# A nanobody against a cobaltochelatase subunit

The target is a cobaltochelatase subunit from an unclassified Candidatus Accumulibacter, possibly just one domain of the protein.

Target sequence: MQPATVVGLQQWAAHVTLDERVLAYAVAIVRASRDTPGLASGAGPRGPIALVRAARARALIGGRGFATPDDVKAVALPALRHRVTPTAEAEIEGLTADELLHSLLERVPAPRL

Its binding site is largely helical, with acidic side chains surrounding a patch of leucines and short loops alongside. The binder is a nanobody, which reaches the site with three loops, CDR1, CDR2 and CDR3.

Starting nanobody: QVQLQESGGGLVQAGGSLRLSCAASGGTSSIFSVGWFRQAPGKEREFVAASRWWSGRTYYADSVRGRFTISRDNAKNTVYLEMNSLKPEDTAVYYCAAAIEYRLGPSIPENYDFWGQGTQVTVSS

Folding the sequences together gives this model.
């Protein structure tokens, strides 16, 4: 994929509609990452931005003009894995950010649209 | 909610083997850990073995290390406890327990949210 084509897709993804409840869901996931056992630090204020951008891109690739809660959930691990830090105890145990984020996602309710 | 059902208990002679099963149902995607505990009459509940659901990392009480093996079949949502070289001291009701959240201390019963009804294991001399 050419660099100009990638920039074009990113600009188109920005126009993908995001319901306020889907945005709130992305924020809730990031907030939960700051209050999850086993995570020493959660995602910061750029976390919801990263989630929303990834969810819009997923929607666009899927041929849709709107992002869904499923889009947010599907991109949560790749969007957040480098934005959270496991505790020292969790790391010694061999737990990963992905494993802890998966557990978190099972606890955060997705909105109904 | 998560529901746990143990099976496979029974009477066995010392030196024998048994395989316990713990079938999980209802919201099993939320399970973070499964543990086995046991309680003999007149004694406190004690830790036997545990496994972290996703990583497969295992933990054993010193009294059973090398003799017992915890394993699981994710397709069946079932956790097993293979018990070999059984001793009369292993006689107890064995309980399966599940935690739906990471908590430090896989041997601590209070860290587990759901419990099965138990299965009796009796080891005769």
């Amino acid at each position: 994929m050419q660099p100009a084509t990638v920039v074009g897709l990113q600009q188109w993804a920005a126009h993908v509609t995001l319901d306020e409840r889907v945005l709130a869901y992305a924020v809730a996931i990031v907030r939960a990452s700051r209050d999850t056992p086993g995570l020493a630090s959660g995602a910061g204020p750029r976390g919801p931005i990263a989630l929303v951008r990834a969810a819009r891109a997923r929607a666009l690739i899927g041929g849709r003009g709107f992002a869904t809660p499923d889009d947010v959930k599907a991109v949560a691990l790749p969007a957040l894995r480098h934005r959270v830090t496991p505790t020292a105890e969790a790391e010694i145990e061999g737990l990963t950010a992905d494993e802890l984020l998966h557990s978190l996602l099972e606890r955060v309710p997705a909105p109904r649209l | 909610q998560v529901q746990l059902q143990e099976s496979g208990g029974g009477l066995v002679q010392a030196g024998g083997s048994l395989r316990l099963s713990c079938a999980a149902s209802g919201g099993t995607s939320s399970i973070f850990s499964v543990g086995w505990f046991r309680q003999a009459p007149g004694k406190e509940r004690e830790f036997v073995a545990a496994s972290r659901w996703w990583s497969g990392r295992t933990y054993y009480a010193d009294s059973v290390r090398g003799r017992f093996t915890i394993s699981r079949d994710n397709a069946k949502n079932t956790v097993y406890l293979e018990m070999n070289s059984l001793k009369p001291e292993d006689t107890a009701v064995y309980y399966c327990a599940a935690a739906i959240e990471y908590r430090l201390g896989p041997s601590i019963p209070e860290n587990y949210d759901f419990w099965g009804q138990g299965t009796q294991v009796t080891v005769s001399s």

Residues are numbered sequentially along each chain, with no antibody numbering scheme. Every structure and binding effect described here is computed, not measured. Each variant is compared with the baseline, the best design so far, and all mutations are in the binder.

## Contacts from the three loops

The first variant combines Ser29 to Ala with Tyr102 to Phe, and predicted affinity drops sharply. In the baseline, Ser29 in CDR1 hydrogen-bonds to the target's Glu106. Tyr102 in CDR3 bonds to target Glu93 and rests against Pro37, Gly38, Ala90, Leu95 and Leu100. Each mutation removes a hydroxyl, but the variant has no reliable pose and neither can be blamed alone.

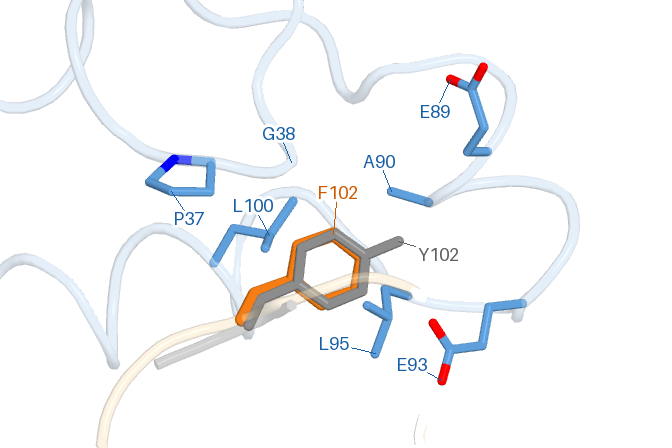
Tyr102 to Phe near Pro37, Ala90, Glu93, Leu95 and Leu100, with the old side chain gray, the new one orange and target residues blue. The close-ups each come from a single predicted structure, whose polar contacts are dashed; the discussion ignores those that don't recur across predictions.

The modeled complex suggests that Trp54 to Tyr, in CDR2, leaves binding about the same. Tryptophan lies against the target's Glu99 and His102, and tyrosine keeps both while reaching Asp98. Either flat ring seems able to cover this surface.

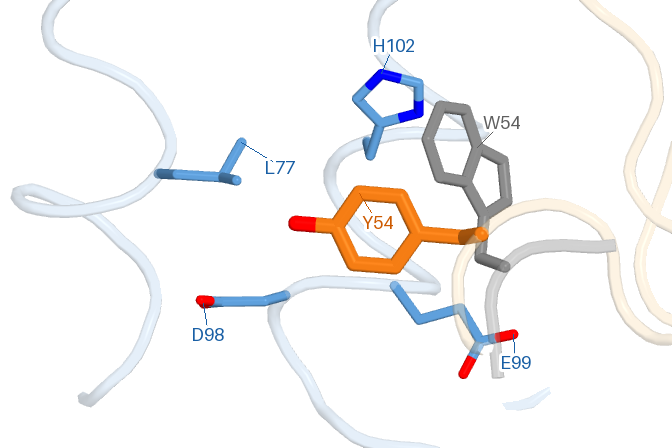
Trp54 to Tyr beside target Leu77, Asp98, Glu99 and His102.

Ser55 to Thr, next door, appears to impair predicted binding. The serine's backbone hydrogen-bonds to target Glu99, whereas the variant cannot be placed with confidence. Threonine's extra methyl group may crowd the loop, though no contacts are available to confirm that.

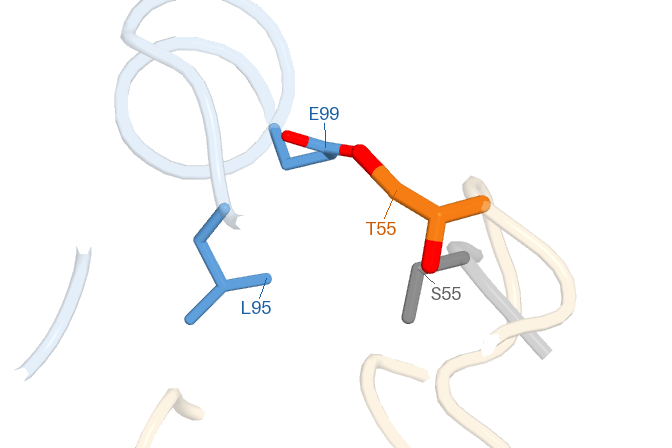
Ser55 to Thr near target Leu95 and Glu99.

## CDR3 along the site

With Ile100 to Tyr and Leu104 to Trp, the binder is predicted to hold about as tightly as before. Position 100 only grazes target Ser103 with either residue, and Trp104 leans on target Glu89 just as leucine does. The added bulk finds no new partner.

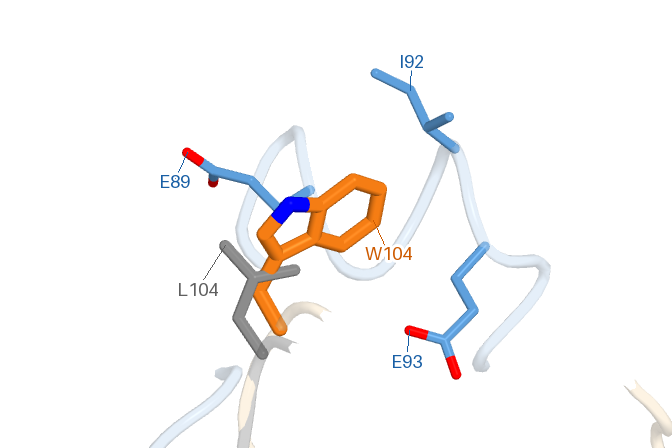
Leu104 to Trp beside target Glu89, Ile92 and Glu93.

For Glu101 to Ile together with Leu104 to Tyr, the predicted outcome is a gain of affinity. Ile101 keeps the glutamate's contact with target Pro37 and adds Arg107, while Tyr104 stays against Glu89. A hydrophobic side chain plausibly suits the proline ring and the arginine's carbon chain, and losing a negative charge may help near an acidic site. The credit belongs to the pair, and both enter the baseline.

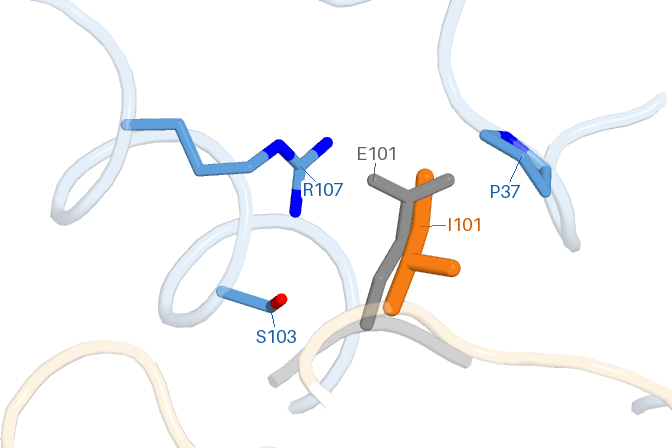
Glu101 to Ile among target Pro37, Ser103 and Arg107.

Pro106 to Tyr raises predicted affinity. Proline hardly reaches target Glu93, but tyrosine lies against it and hydrogen-bonds to it through the backbone. Proline has no backbone NH to donate, so replacing it probably frees the loop to engage the glutamate. The binder's Gly105 also gains a backbone bond to Glu93, and Trp54 now meets target Leu77. Tyr106 is carried forward.

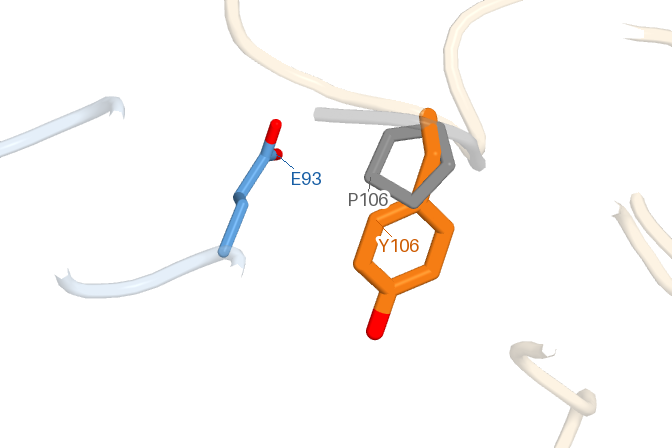
Pro106 to Tyr next to target Glu93.

## CDR1 and the neighboring CDR3 positions

The model suggests that Ser29 to Asp loosens binding. Serine's hydrogen bond to target Glu106 gives way to a marginal contact, as one would expect if two carboxylates repel. Farther off, the binder's Tyr106 loses its hold on Glu93, although Tyr102 picks up contacts with Pro37 and Glu93.

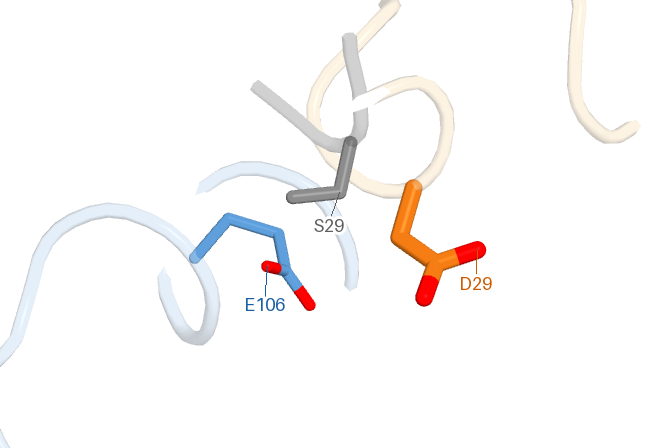
Ser29 to Asp near target Glu106.

Ile100 to Val appears to have no real effect on computed binding. Isoleucine only brushes the target's Ser103 and Arg107, and the shorter valine makes no consistent contact. There seems to be little here to lose.

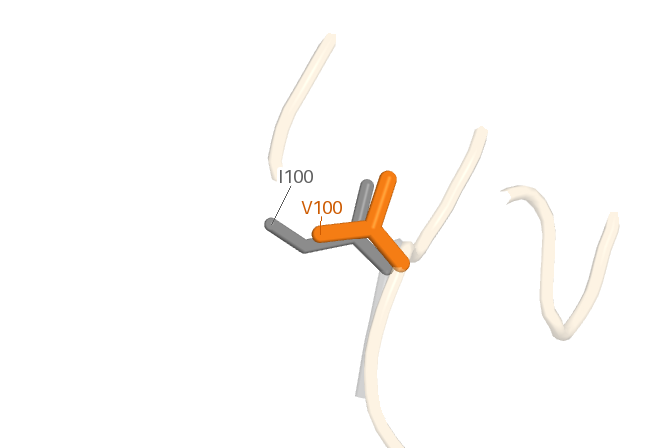
Ile100 to Val, with no target residue close enough to draw.

With Phe32 to Ser and Tyr106 to Ile, the binder is expected to bind far less tightly. In the baseline, Phe32 in CDR1 covers target Leu95, Glu99, Leu100 and Ser103, and Tyr106 engages Glu93. The variant yields no dependable pose. Stripping a ring from the leucine patch is a plausible cause, but the two mutations cannot be separated.

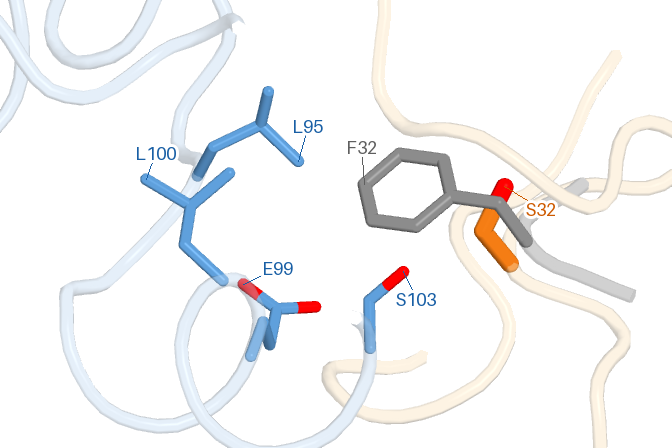
Phe32 to Ser facing target Leu95, Glu99, Leu100 and Ser103.

For Tyr104 to Gly, the prediction is a loss of affinity. In this baseline the tyrosine spans target Glu89 and Glu93, whereas glycine retains only a faint touch on Glu93. The hydrogen bonds from binder Ser29 to Glu106 and from Tyr102 to Glu93 also disappear. Glycine offers no side-chain surface and may make the loop too flexible.

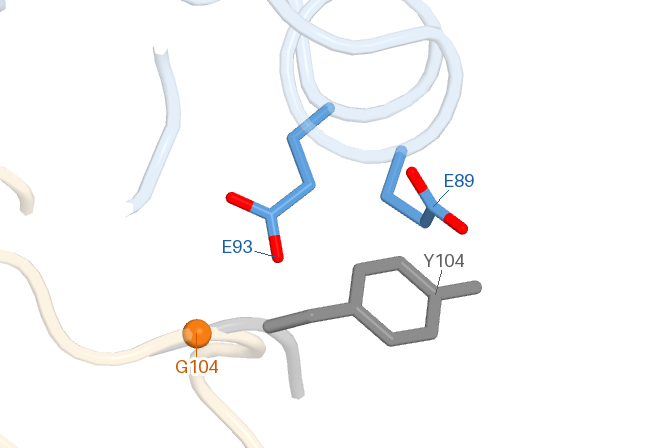
Tyr104 to Gly beside target Glu89 and Glu93.

Phe32 to Ile brings predicted affinity down. Isoleucine still reaches target Leu95 and Ser103 but loses Glu99 and Leu100. The binder's Trp54 gives up Leu77, Asp98 and its hydrogen bond to His102, and new bonds from CDR3 evidently do not compensate. Being hydrophobic seems insufficient here, since the patch appears to need the breadth of a ring.

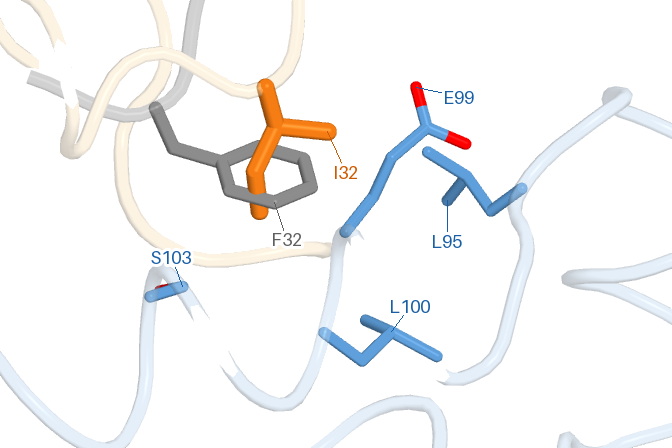
Phe32 to Ile against target Leu95, Glu99, Leu100 and Ser103.

## Around the acidic rim

The modeled complex suggests that Tyr104 to His does little to binding. Histidine covers the same target residues, Glu89 and Glu93, and adds a hydrogen bond to Glu93, while binder Tyr102 and Tyr106 lose theirs. The glutamate seems simply to trade partners.

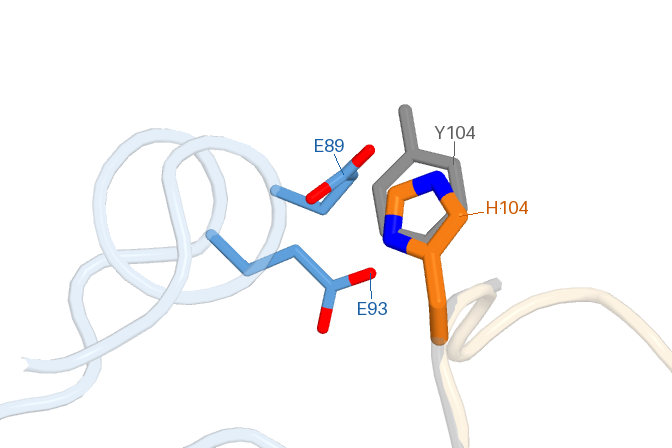
Tyr104 to His beside target Glu89 and Glu93.

Trp54 to Tyr, now in the newer baseline, appears to leave predicted binding unchanged. Tyrosine keeps target Asp98, Glu99 and His102 but lacks tryptophan's reach to Leu77 and its hydrogen bond to His102. Those extras apparently count for little when a ring still covers the main surface.

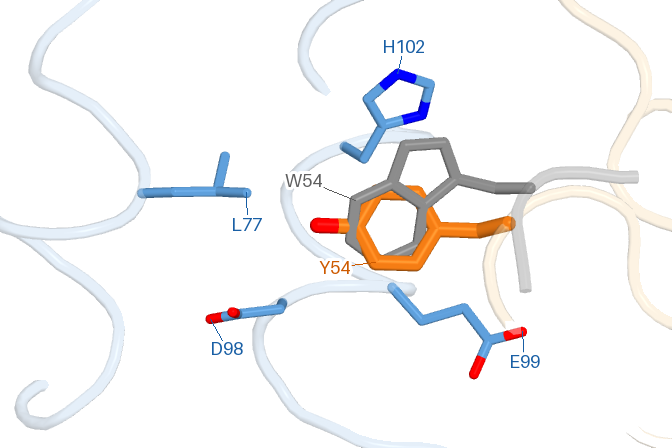
Trp54 to Tyr in the newer baseline, near target Leu77, Asp98, Glu99 and His102.

With Ile100 to Thr, the binder is modeled to hold about as tightly. Both residues just skim target Ser103 and Arg107, and the only loss is binder Trp54's contact with Leu77. Position 100 accepts a polar residue too, probably because it lies at the margin.

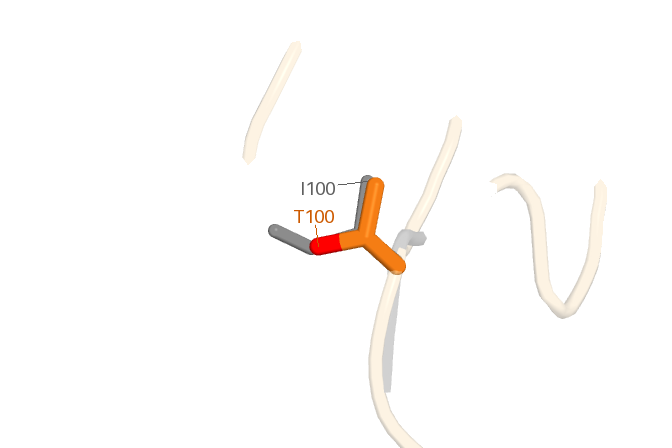
Ile100 to Thr, with no target residue within drawing range.

For Arg103 to Lys combined with Tyr104 to Leu, the computed outcome is weaker binding. The binder's Arg103 has only a glancing contact with target Glu93, and lysine has no steady one. Leu104 still meets Glu89 and Glu93, but Tyr106 loses its backbone bond to Glu93. The loop may sit less well, and either mutation could be responsible.

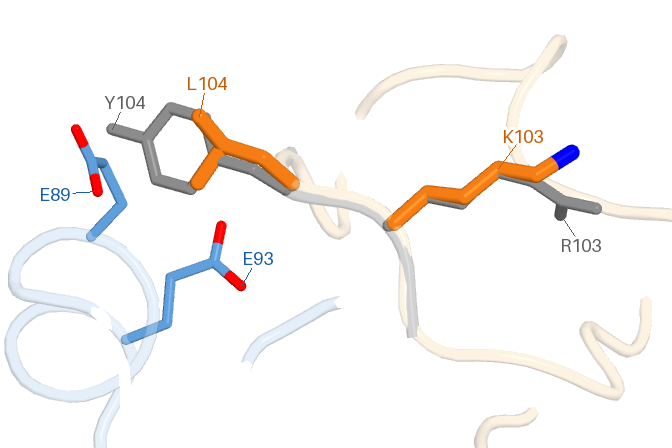
Tyr104 to Leu and Arg103 to Lys near target Glu89 and Glu93.

## CDR2 and CDR3 around the target's Glu93

Tyr59 to His, in CDR2, leaves predicted affinity about level. Tyrosine hydrogen-bonds to the backbone of target Glu93, which the shorter histidine scarcely reaches. Meanwhile binder Arg52 swaps its salt bridge from Glu93 to Glu99 and bonds to the backbone of Glu93 and Gly94. That rearrangement may offset the loss.

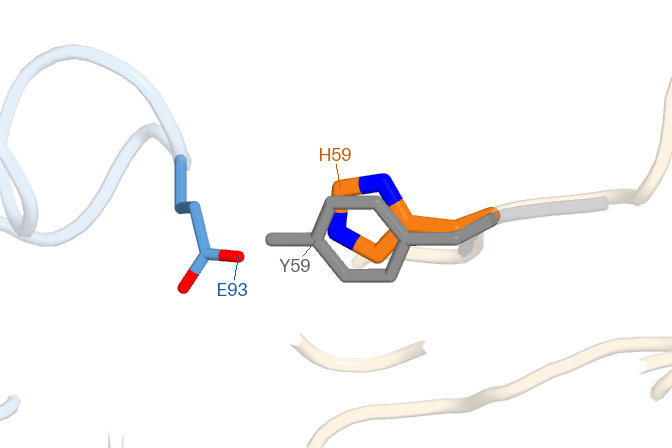
Tyr59 to His near target Glu93.

The model suggests that Arg52 to Asn tightens binding. Arginine forms a salt bridge with target Glu93 and lies against Leu95, whereas asparagine only brushes Leu95 and Glu99. The gains come from its neighbors: Arg57 forms a salt bridge with Glu99, Ser55 settles against Glu99, and Tyr59 against Glu93. Removing a long side chain may let CDR2 seat better, even though Ser29 loses its bond to Glu106 and Phe32 its contact with Glu99. Asn52 joins the baseline.

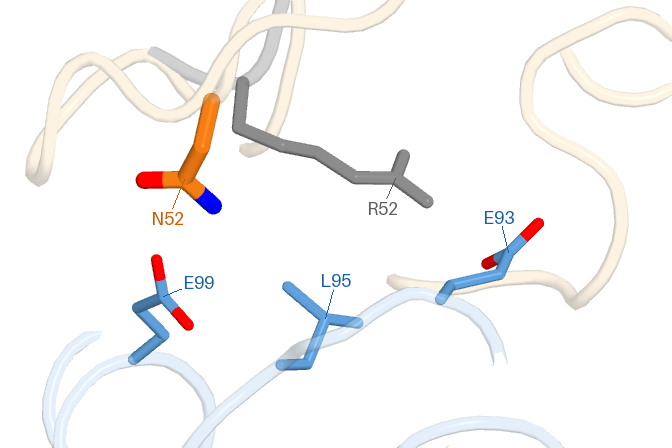
Arg52 to Asn among target Glu93, Leu95 and Glu99.

Tyr104 to Leu, on its own, appears to impair predicted binding severely. Tyrosine lies across target Glu89 and Glu93, and with leucine no trustworthy pose emerges. This baseline seems to depend on the ring, although the starting design has leucine here and the contacts do not explain so large a drop.

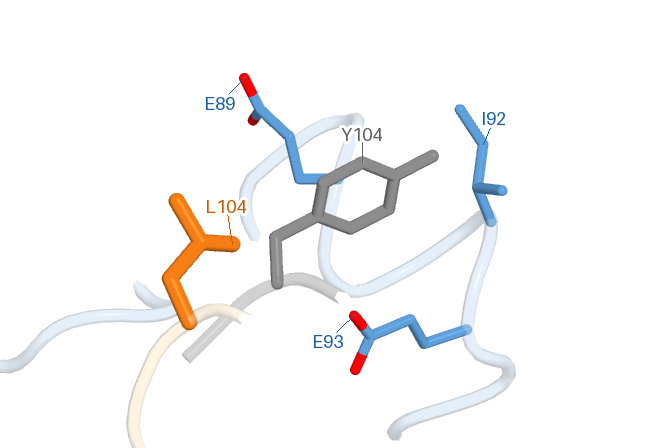
Tyr104 to Leu beside target Glu89, Ile92 and Glu93.

With Arg57 to Asn, the binder is predicted to bind much less tightly. Arg57 rests on target Gly94, hydrogen-bonds to its backbone and makes the salt bridge to Glu99. The variant's placement is uncertain, but asparagine is uncharged and probably too short to do these jobs, with no Arg52 left to stand in.

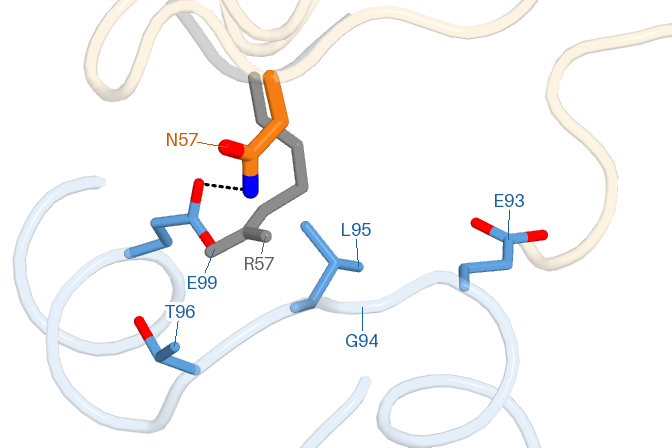
Arg57 to Asn near target Glu93, Gly94, Leu95, Thr96 and Glu99.

## What the target wants from a binder

The best design carries Arg52 to Asn, Glu101 to Ile, Leu104 to Tyr and Pro106 to Tyr. It is predicted to bind far better than the starting nanobody, with moderate confidence in the modeled interface.

Final nanobody: QVQLQESGGGLVQAGGSLRLSCAASGGTSSIFSVGWFRQAPGKEREFVAASNWWSGRTYYADSVRGRFTISRDNAKNTVYLEMNSLKPEDTAVYYCAAAIIYRYGYSIPENYDFWGQGTQVTVSS

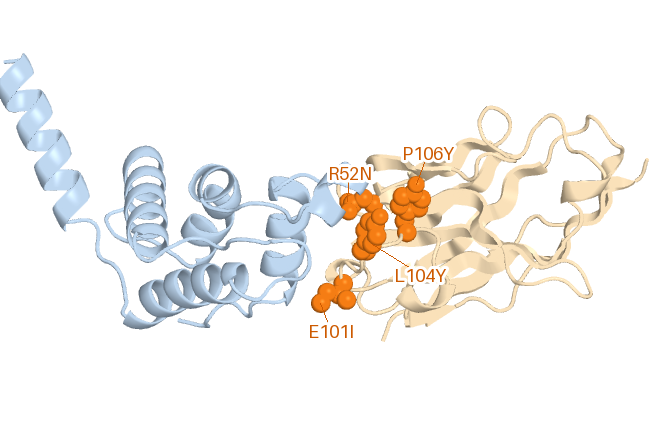
The whole final complex, with the target pale blue, the binder pale orange and side chains that differ from the start as orange spheres.

The predictions favor aromatic rings over the target's Leu95 and Leu100, supplied by binder Phe32 and Tyr102, though Tyr102 is never tested alone. Target Glu93 is the polar hub, with hydrogen bonds from the binder's Tyr59, Tyr102 and the backbone of Gly105 and Tyr106. Position 106 does better with tyrosine than proline. Position 104 favors a ring across Glu89 and Glu93, with histidine serving about as well as tyrosine. Ile101 fits against Pro37 and Arg107, although its own contribution is not isolated.

On the CDR2 side, the predictions favor tryptophan or tyrosine at 54, serine at 55, and arginine at 57 to pair with target Glu99, with the smaller asparagine at 52. Position 100 is tolerant, and 59 accepts histidine while Arg52 is present. The models argue against aspartate at 29 facing target Glu106, threonine at 55, giving up the ring at 32 or 104, and removing the arginine at 57.